Student: What is the target?

Tutor: A two-component response regulator from Rhodospirillales, possibly just one domain of it. The site combines helix surfaces with neighboring loops and offers hydrophobic side chains alongside polar and charged ones.

Student: This is the target's sequence: MRILLIEDDKNVVSFVLKGMREAGHNVIHAESAQAGRERAARESFDVIILDRMLPEKEDGLVLLSHLRAQKIETPVLILSGLGEPTNKVAGLRAGGDDYLAKPFAFSELLARVEGLARRGGITRSA

The starting design is a 65-residue minibinder: SSEEEKLDRAARIWQEAGLKAQRAERELYRRYKENGVSEEEYEEWLLEVFRKIYEELKRRKRKVQ

Here is the predicted structure of the unmutated complex.
């Protein structure tokens, strides 16, 4: 499947890219909210992995609100950090479909991403 | 290479912390399911455990850098 990863932490990016590619998924990486927004507006993705904790000028929840306002309904998995309050309700209120607190094991990320893709990827003819 | 080795070590440390967090989440969920505590109490306790694991993760990453 095609996955958009919006994350600026190189260690998280390397961890996610390596694991998802080994699982047979195509991952497009965006280092900023703006790059992620541009990619999501121009391309179709099965799932978006969106870090809530982007640099101070880029709030992941604000990006999510913009995507939804543009009628982009791609399933979104919110990543959160332990240095900030994690609130599943806040993520869902901003249009998120699921959340995963940091740190996470790769199997947790994969299971949630594949679960979200099944909801968004169900064929209509079947 | 030294840079590739550092990234590999960081990934293992992250994975170990993630597995620790996963096991804690499963155990806390089982206990709260059995004891009838509110979902809010379960989530607050889970965040506290994750904070502790994350602080250990940060210490370990500094040591290998």
């Amino acid at each position: 499947m095609r996955i958009l990863l919006i994350e600026d932490d190189k260690n998280v990016v390397s961890f996610v890219l390596k694991g998802m590619r080994e699982a047979g998924h195509n991952v497009i990486h965006a280092e900023s909210a703006q790059a992620g927004r541009e990619r999501a507006a121009r391309e179709s993705f099965d799932v978006i992995i969106l870090d809530r904790m982007l640099p101070e000028k880029e709030d992941g929840l604000v990006l999510l609100s913009h995507l939804r306002a543009q009628k982009i309904e791609t399933p979104v998995l919110i990543l959160s950090g332990l240095g900030e309050p994690t609130n599943k309700v806040a993520g869902l209120r901003a249009g998120g479909d699921d959340y995963l607190a940091k740190p996470f094991a790769f199997s947790e990320l994969l299971a949630r991403v594949e679960g979200l893709a099944r909801r968004g990827g169900i064929t209509r003819s079947a | 290479s030294s840079e590739e080795e550092k990234l590999d070590r960081a990934a293992r440390i992250w994975q170990e912390a993630g597995l620790k967090a996963q096991r804690a989440e499963r155990e806390l969920y089982r206990r709260y399911k059995e004891n009838g505590v509110s979902e809010e109490e379960y989530e607050e306790w889970l965040l506290e455990v994750f904070r502790k694991i994350y602080e250990e993760l940060k210490r370990r990453k500094r040591k290998v850098q």

Where do the structures and outcomes come from?

Tutor: Both are computed predictions, not measurements. Each mutant is compared with the working design, the best one so far.

Student: Take G18F + L47T. Binder G18, in helix 1, grazes target P103, F104, A105 and E108, while L47, in helix 2, has no steady contact.

Tutor: This is a far poorer predicted binder, with no reliable placement on the target. A phenyl ring may not fit where glycine lies so close to the surface, though L47T could contribute.

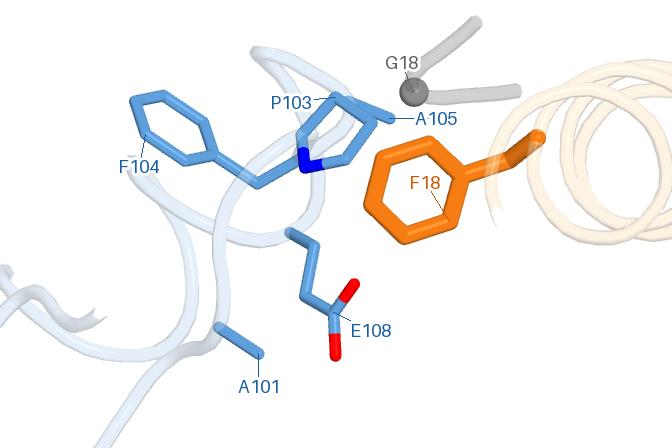
G18F beside target P103, F104, A105 and E108, with the old side chain gray, the new one orange and target residues blue. In every panel, a dashed line is a polar contact in that particular model; a bond that most other predictions lack is treated as absent in the text.

Student: What about W14I + Y54V? Binder W14 packs against target V12, F15, K102, P103 and F104 and hydrogen-bonds to the F104 backbone. Y54, in helix 2, rests on target L82 and P103.

Tutor: The pair is predicted to weaken binding greatly, leaving the docking uncertain. Both replacements are hydrophobic, but short, branched side chains probably cannot cover what the rings did.

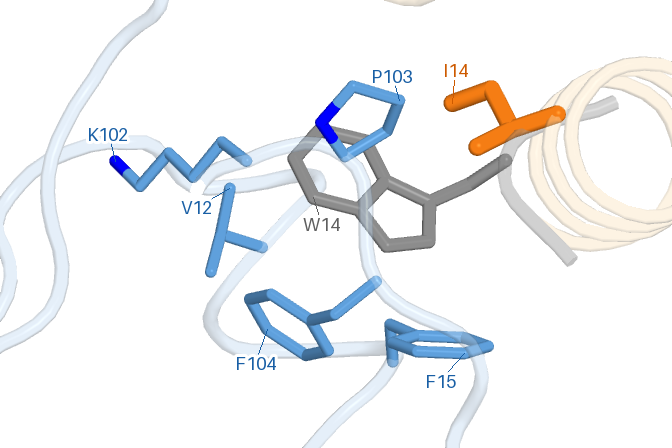
W14I overlaid on the working design's pose, with target V12, F15, P103 and F104.

Student: And I53V + Y54Q? Binder I53 only brushes target P103, next to where Y54 packs.

Tutor: The model finds this mutant much less likely to bind and settles on no pose. Less hydrophobic cover for P103 is one possible reason, but the substitutions cannot be separated.

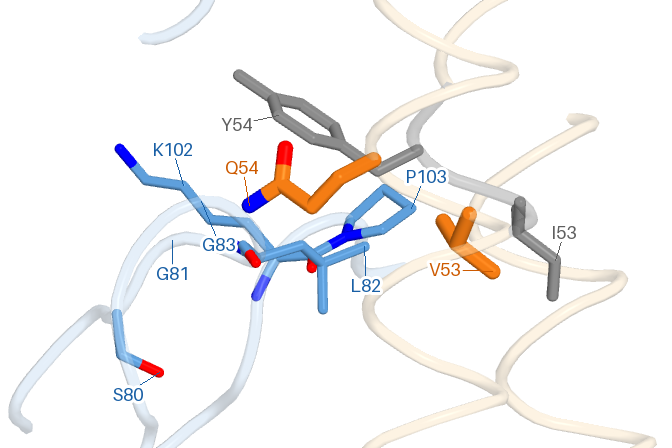
Y54Q + I53V overlaid on the working design's pose, near target L82, K102 and P103.

Student: How does L7K + Q22K fare? In helix 1, L7 lightly touches target N11 and S14, and Q22 lies against target E108.

Tutor: The modelled interface deteriorates sharply, and no convincing complex emerges. Lysine near a glutamate sounds attractive, so the known contacts do not explain this.

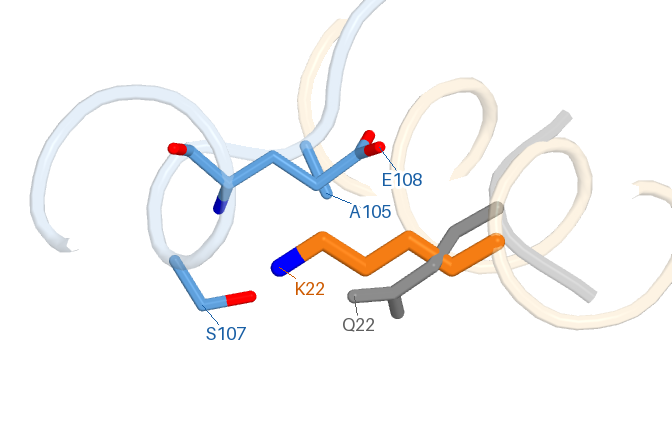
Q22K overlaid on the working design's pose, near target A105, S107 and E108.

Student: What happens with W14Y + Y54K? That replaces the tryptophan on the target's V12, F15 and F104 patch, and the tyrosine on its L82 and P103.

Tutor: It is a far better predicted binder and becomes the working design. Y14 keeps target V12, F15, P103 and F104, giving up K102 and the backbone hydrogen bond. K54 packs on P103, and binder F50 gains K102 and P103. Perhaps a smaller ring and a flexible lysine let the helices settle more snugly, but neither substitution can take sole credit.

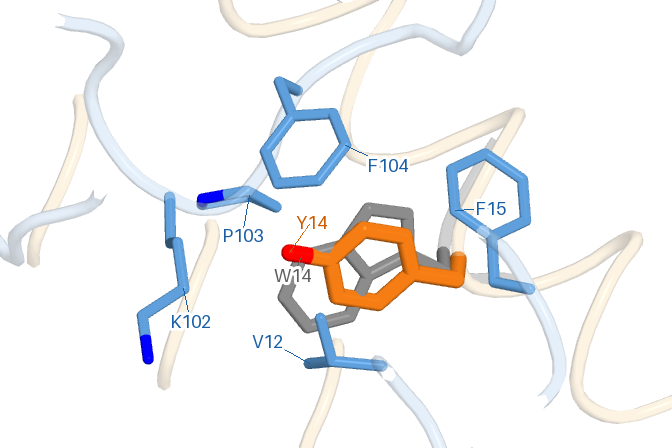
W14Y among target V12, F15, K102, P103 and F104.

Student: From there, consider Q15Y + A17Q. Binder Q15 packs on target F15 and A105 and hydrogen-bonds to the F106 backbone, while A17 sits against P103.

Tutor: These are predicted to bind far more weakly, with no dependable pose. Tyrosine probably cannot reproduce the amide's hydrogen bond, and glutamine may crowd the proline.

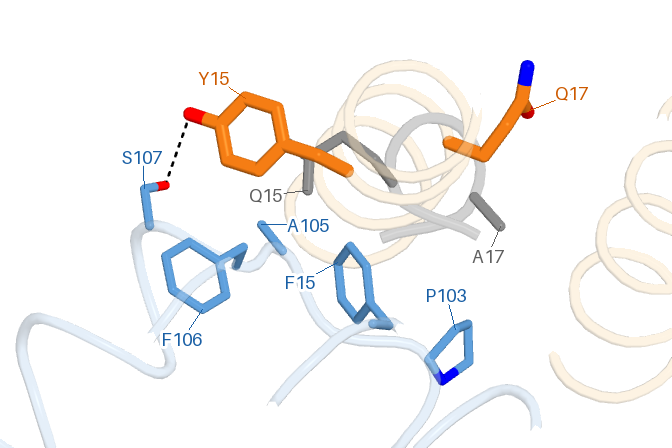
Q15Y + A17Q near target F15, P103, A105 and F106.

Student: What of L7Q + K54M? Binder L7 now just brushes target S14, and K54 leans on P103.

Tutor: Predicted binding is essentially unchanged, so the working design stays. Q7 still only brushes S14, while M54 packs on K102 and P103. That suggests a long, flexible side chain can serve at 54 without a charge.

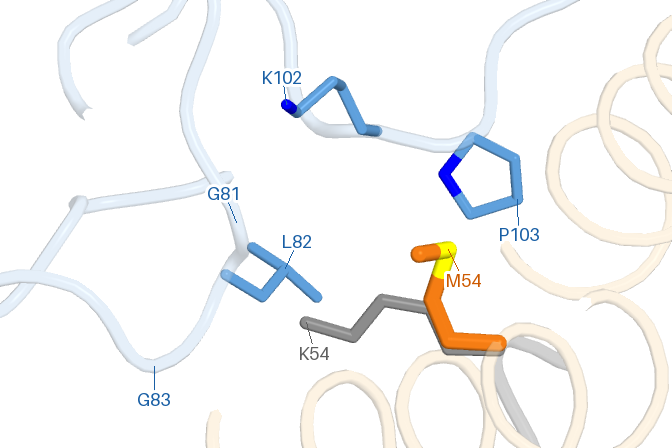
K54M near target L82, K102 and P103.

Student: And D8Q + G18I? Binder D8 forms a salt bridge with target K18, and G18 skims the stretch around target F104.

Tutor: By the model, binding becomes much less likely, and the binder finds no definite position. Glutamine lacks the charge for a salt bridge, and isoleucine adds bulk close to the target. Either could be responsible.

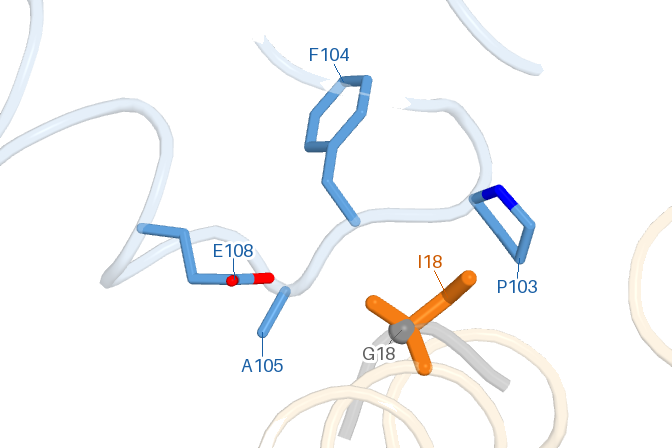
G18I overlaid on the working design's pose, with target P103, F104, A105 and E108.

Student: How about G18H + L47A? Besides that same glycine, it changes L47, which in this working design packs on target L82 and G83.

Tutor: The modelled interface deteriorates badly, leaving no trustworthy pose. Alanine probably falls short of the loop. Phenylalanine, isoleucine and histidine at 18 all fit the idea of too little room, although each comes with another substitution.

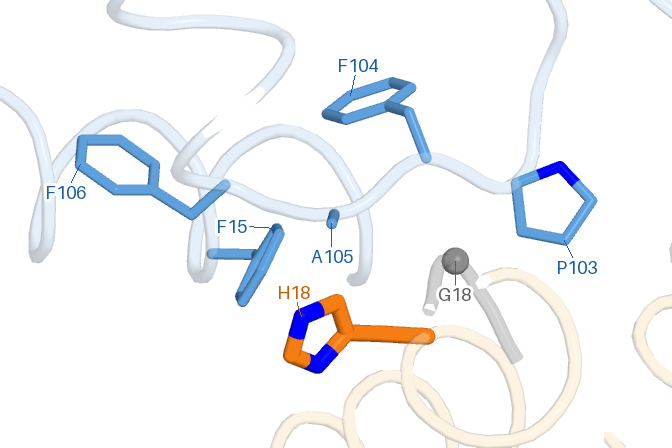
G18H near target F15, P103, F104 and A105.

Student: What does Y14Q + Q22L do? Binder Y14 covers target V12, F15, P103 and F104, and Q22 contacts E108.

Tutor: It gives a much poorer predicted binder whose placement is unresolved. A polar amide is likely a poor stand-in for a ring on that hydrophobic patch, and leucine offers a glutamate no hydrogen bond.

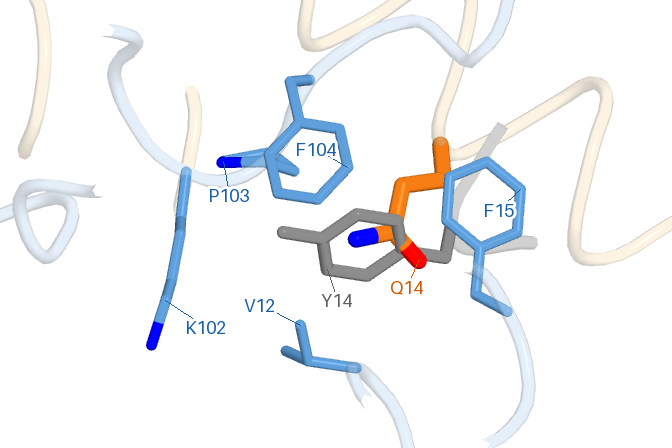
Y14Q among target V12, F15, P103 and F104.

Student: Then L47W + F50V? In helix 2, L47 meets target L82 and G83, and F50 spans L82, A101, K102 and P103.

Tutor: This is predicted to weaken binding severely, with no clear docking. Valine probably cannot span that surface, and tryptophan may be too large against the loop.

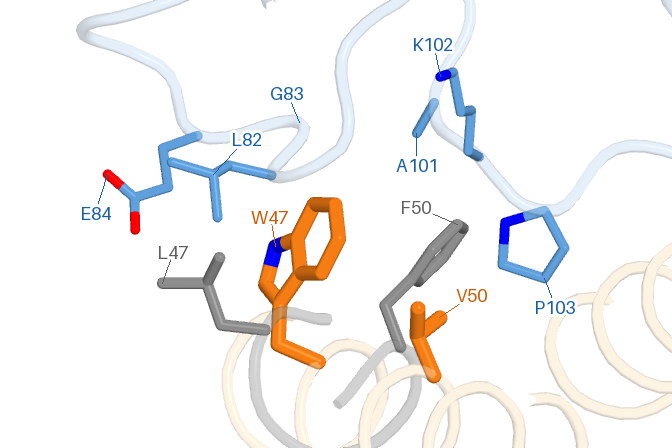
F50V + L47W near target L82, G83, A101, K102 and P103.

Student: What about E39K + E43R? Neither helix 2 glutamate touches the target steadily.

Tutor: The mutant is far less likely to bind, by the model, and has no settled pose. Direct contacts do not explain it. Reversing both charges might disturb the binder's own helices or its longer-range electrostatics.

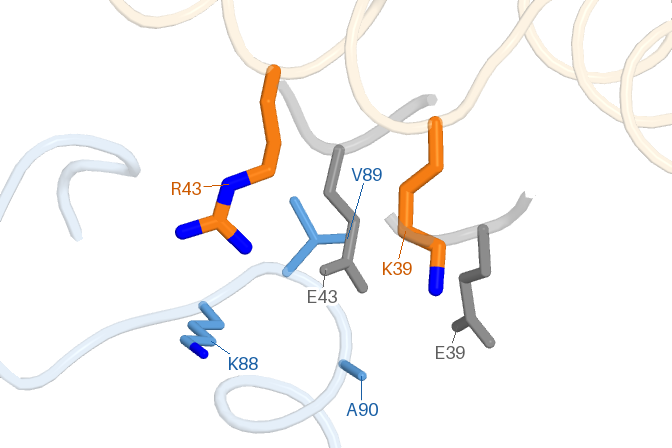
E43R + E39K overlaid on the working design's pose, with target K88, V89 and A90.

Student: And Q15H + A17G? Again, binder Q15 holds the target F106 backbone and A17 touches P103.

Tutor: Predicted binding weakens greatly, and the complex is again ill defined. Histidine, like tyrosine, may miss glutamine's hydrogen-bond geometry. Glycine also removes the methyl group against P103 and tends to loosen a helix.

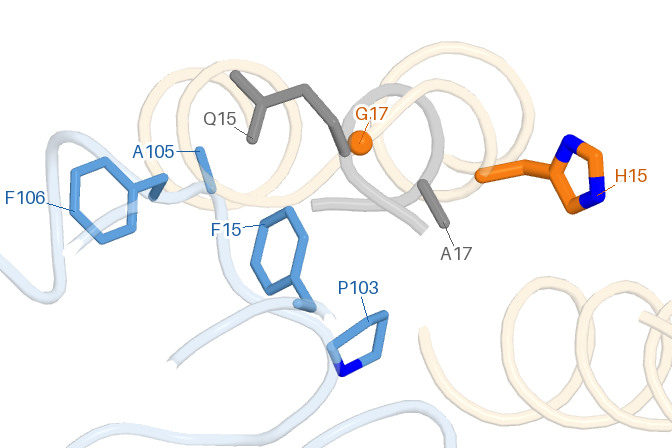
Q15H + A17G overlaid on the working design's pose, with target F15, P103, A105 and F106.

Student: Consider L7Q + A11N. Binder L7 grazes target S14, and A11 makes only light contact with target F15.

Tutor: The modelled interface improves, and this becomes the working design. Q7 packs on S14 and hydrogen-bonds to it. Binder N11 packs on F15 and hydrogen-bonds to S14 and the F15 backbone. Amides seem to suit this polar edge. L7Q makes no such bond when paired with K54M, so it may need the asparagine beside it.

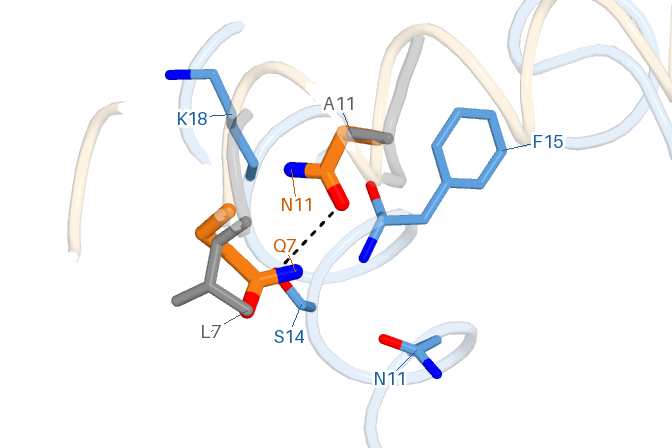
A11N + L7Q facing target N11, S14, F15 and K18.

Student: How does A21M + L47Q compare? Binder A21 is at the fringe of target P103, and L47 packs on L82 and G83.

Tutor: It is predicted to bind more weakly. M21 packs on P103, but Q47 leaves L82 and G83 and merely brushes target E84 and T86. Binder F50 loses L82, and binder N11 loses its hydrogen bonds to S14 and F15. Either a polar residue at 47 or extra bulk at 21 may shift the whole binder.

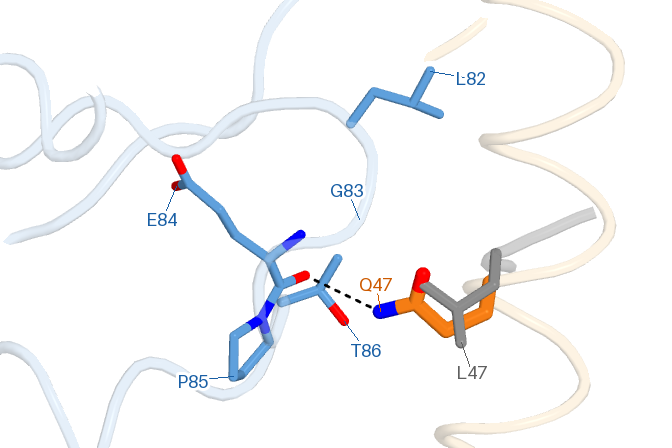
L47Q near target L82, G83, E84 and T86.

Student: And A10I + L47I? Binder A10 hardly reaches target N11, and L47 still rests on L82 and G83.

Tutor: The pair is predicted to strengthen binding and is carried forward. I10 packs on target N11, and I47 keeps G83 though not L82. Binder N11 loses its bond to the F15 backbone. Fuller packing at 10 may outweigh those losses, but neither substitution appears alone.

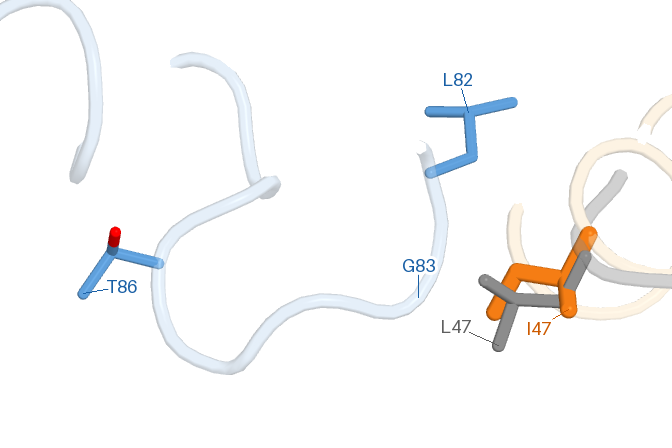
L47I beside target L82, G83 and T86.

Student: Which design is best overall?

Tutor: That last mutant, which carries L7Q + A10I + A11N + W14Y + L47I + Y54K. It is a far better predicted binder than the start, with a confidently modelled interface. Its sequence is: SSEEEKQDRINRIYQEAGLKAQRAERELYRRYKENGVSEEEYEEWLIEVFRKIKEELKRRKRKVQ

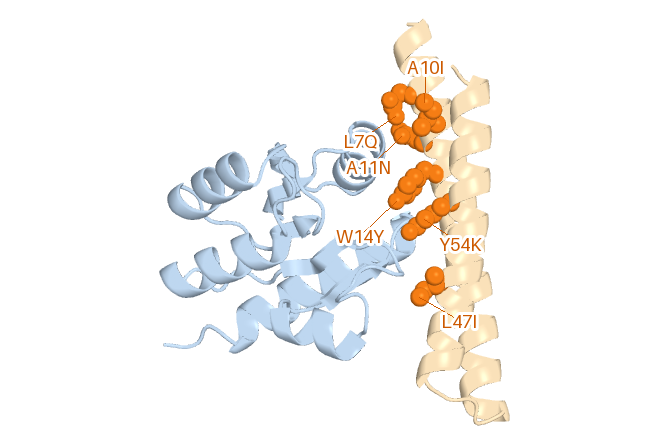
The final complex, with the target pale blue, the binder pale orange and side chains that differ from the start as orange spheres.

Student: So what does this target want from a binder?

Tutor: The predictions favor a hydrophobic center with polar edges, though paired substitutions make each preference an inference. In helix 1, they favor tyrosine at 14 over target V12, F15, P103 and F104, glutamine at 15 for the F106 backbone, alanine at 17 against P103 and glycine at 18. Amides at 7 and 11 suit target S14, with isoleucine at 10 against target N11.

In helix 2, they favor isoleucine or leucine at 47 by target G83, phenylalanine at 50 across L82, A101 and K102, and flexible lysine or methionine at 54 on P103.

They argue against bulk at 18, losing the ring at 14 or 50, replacing the glutamine at 15 or 22, a tiny, polar or very large residue at 47, and reversing the charges at 39 and 43 together.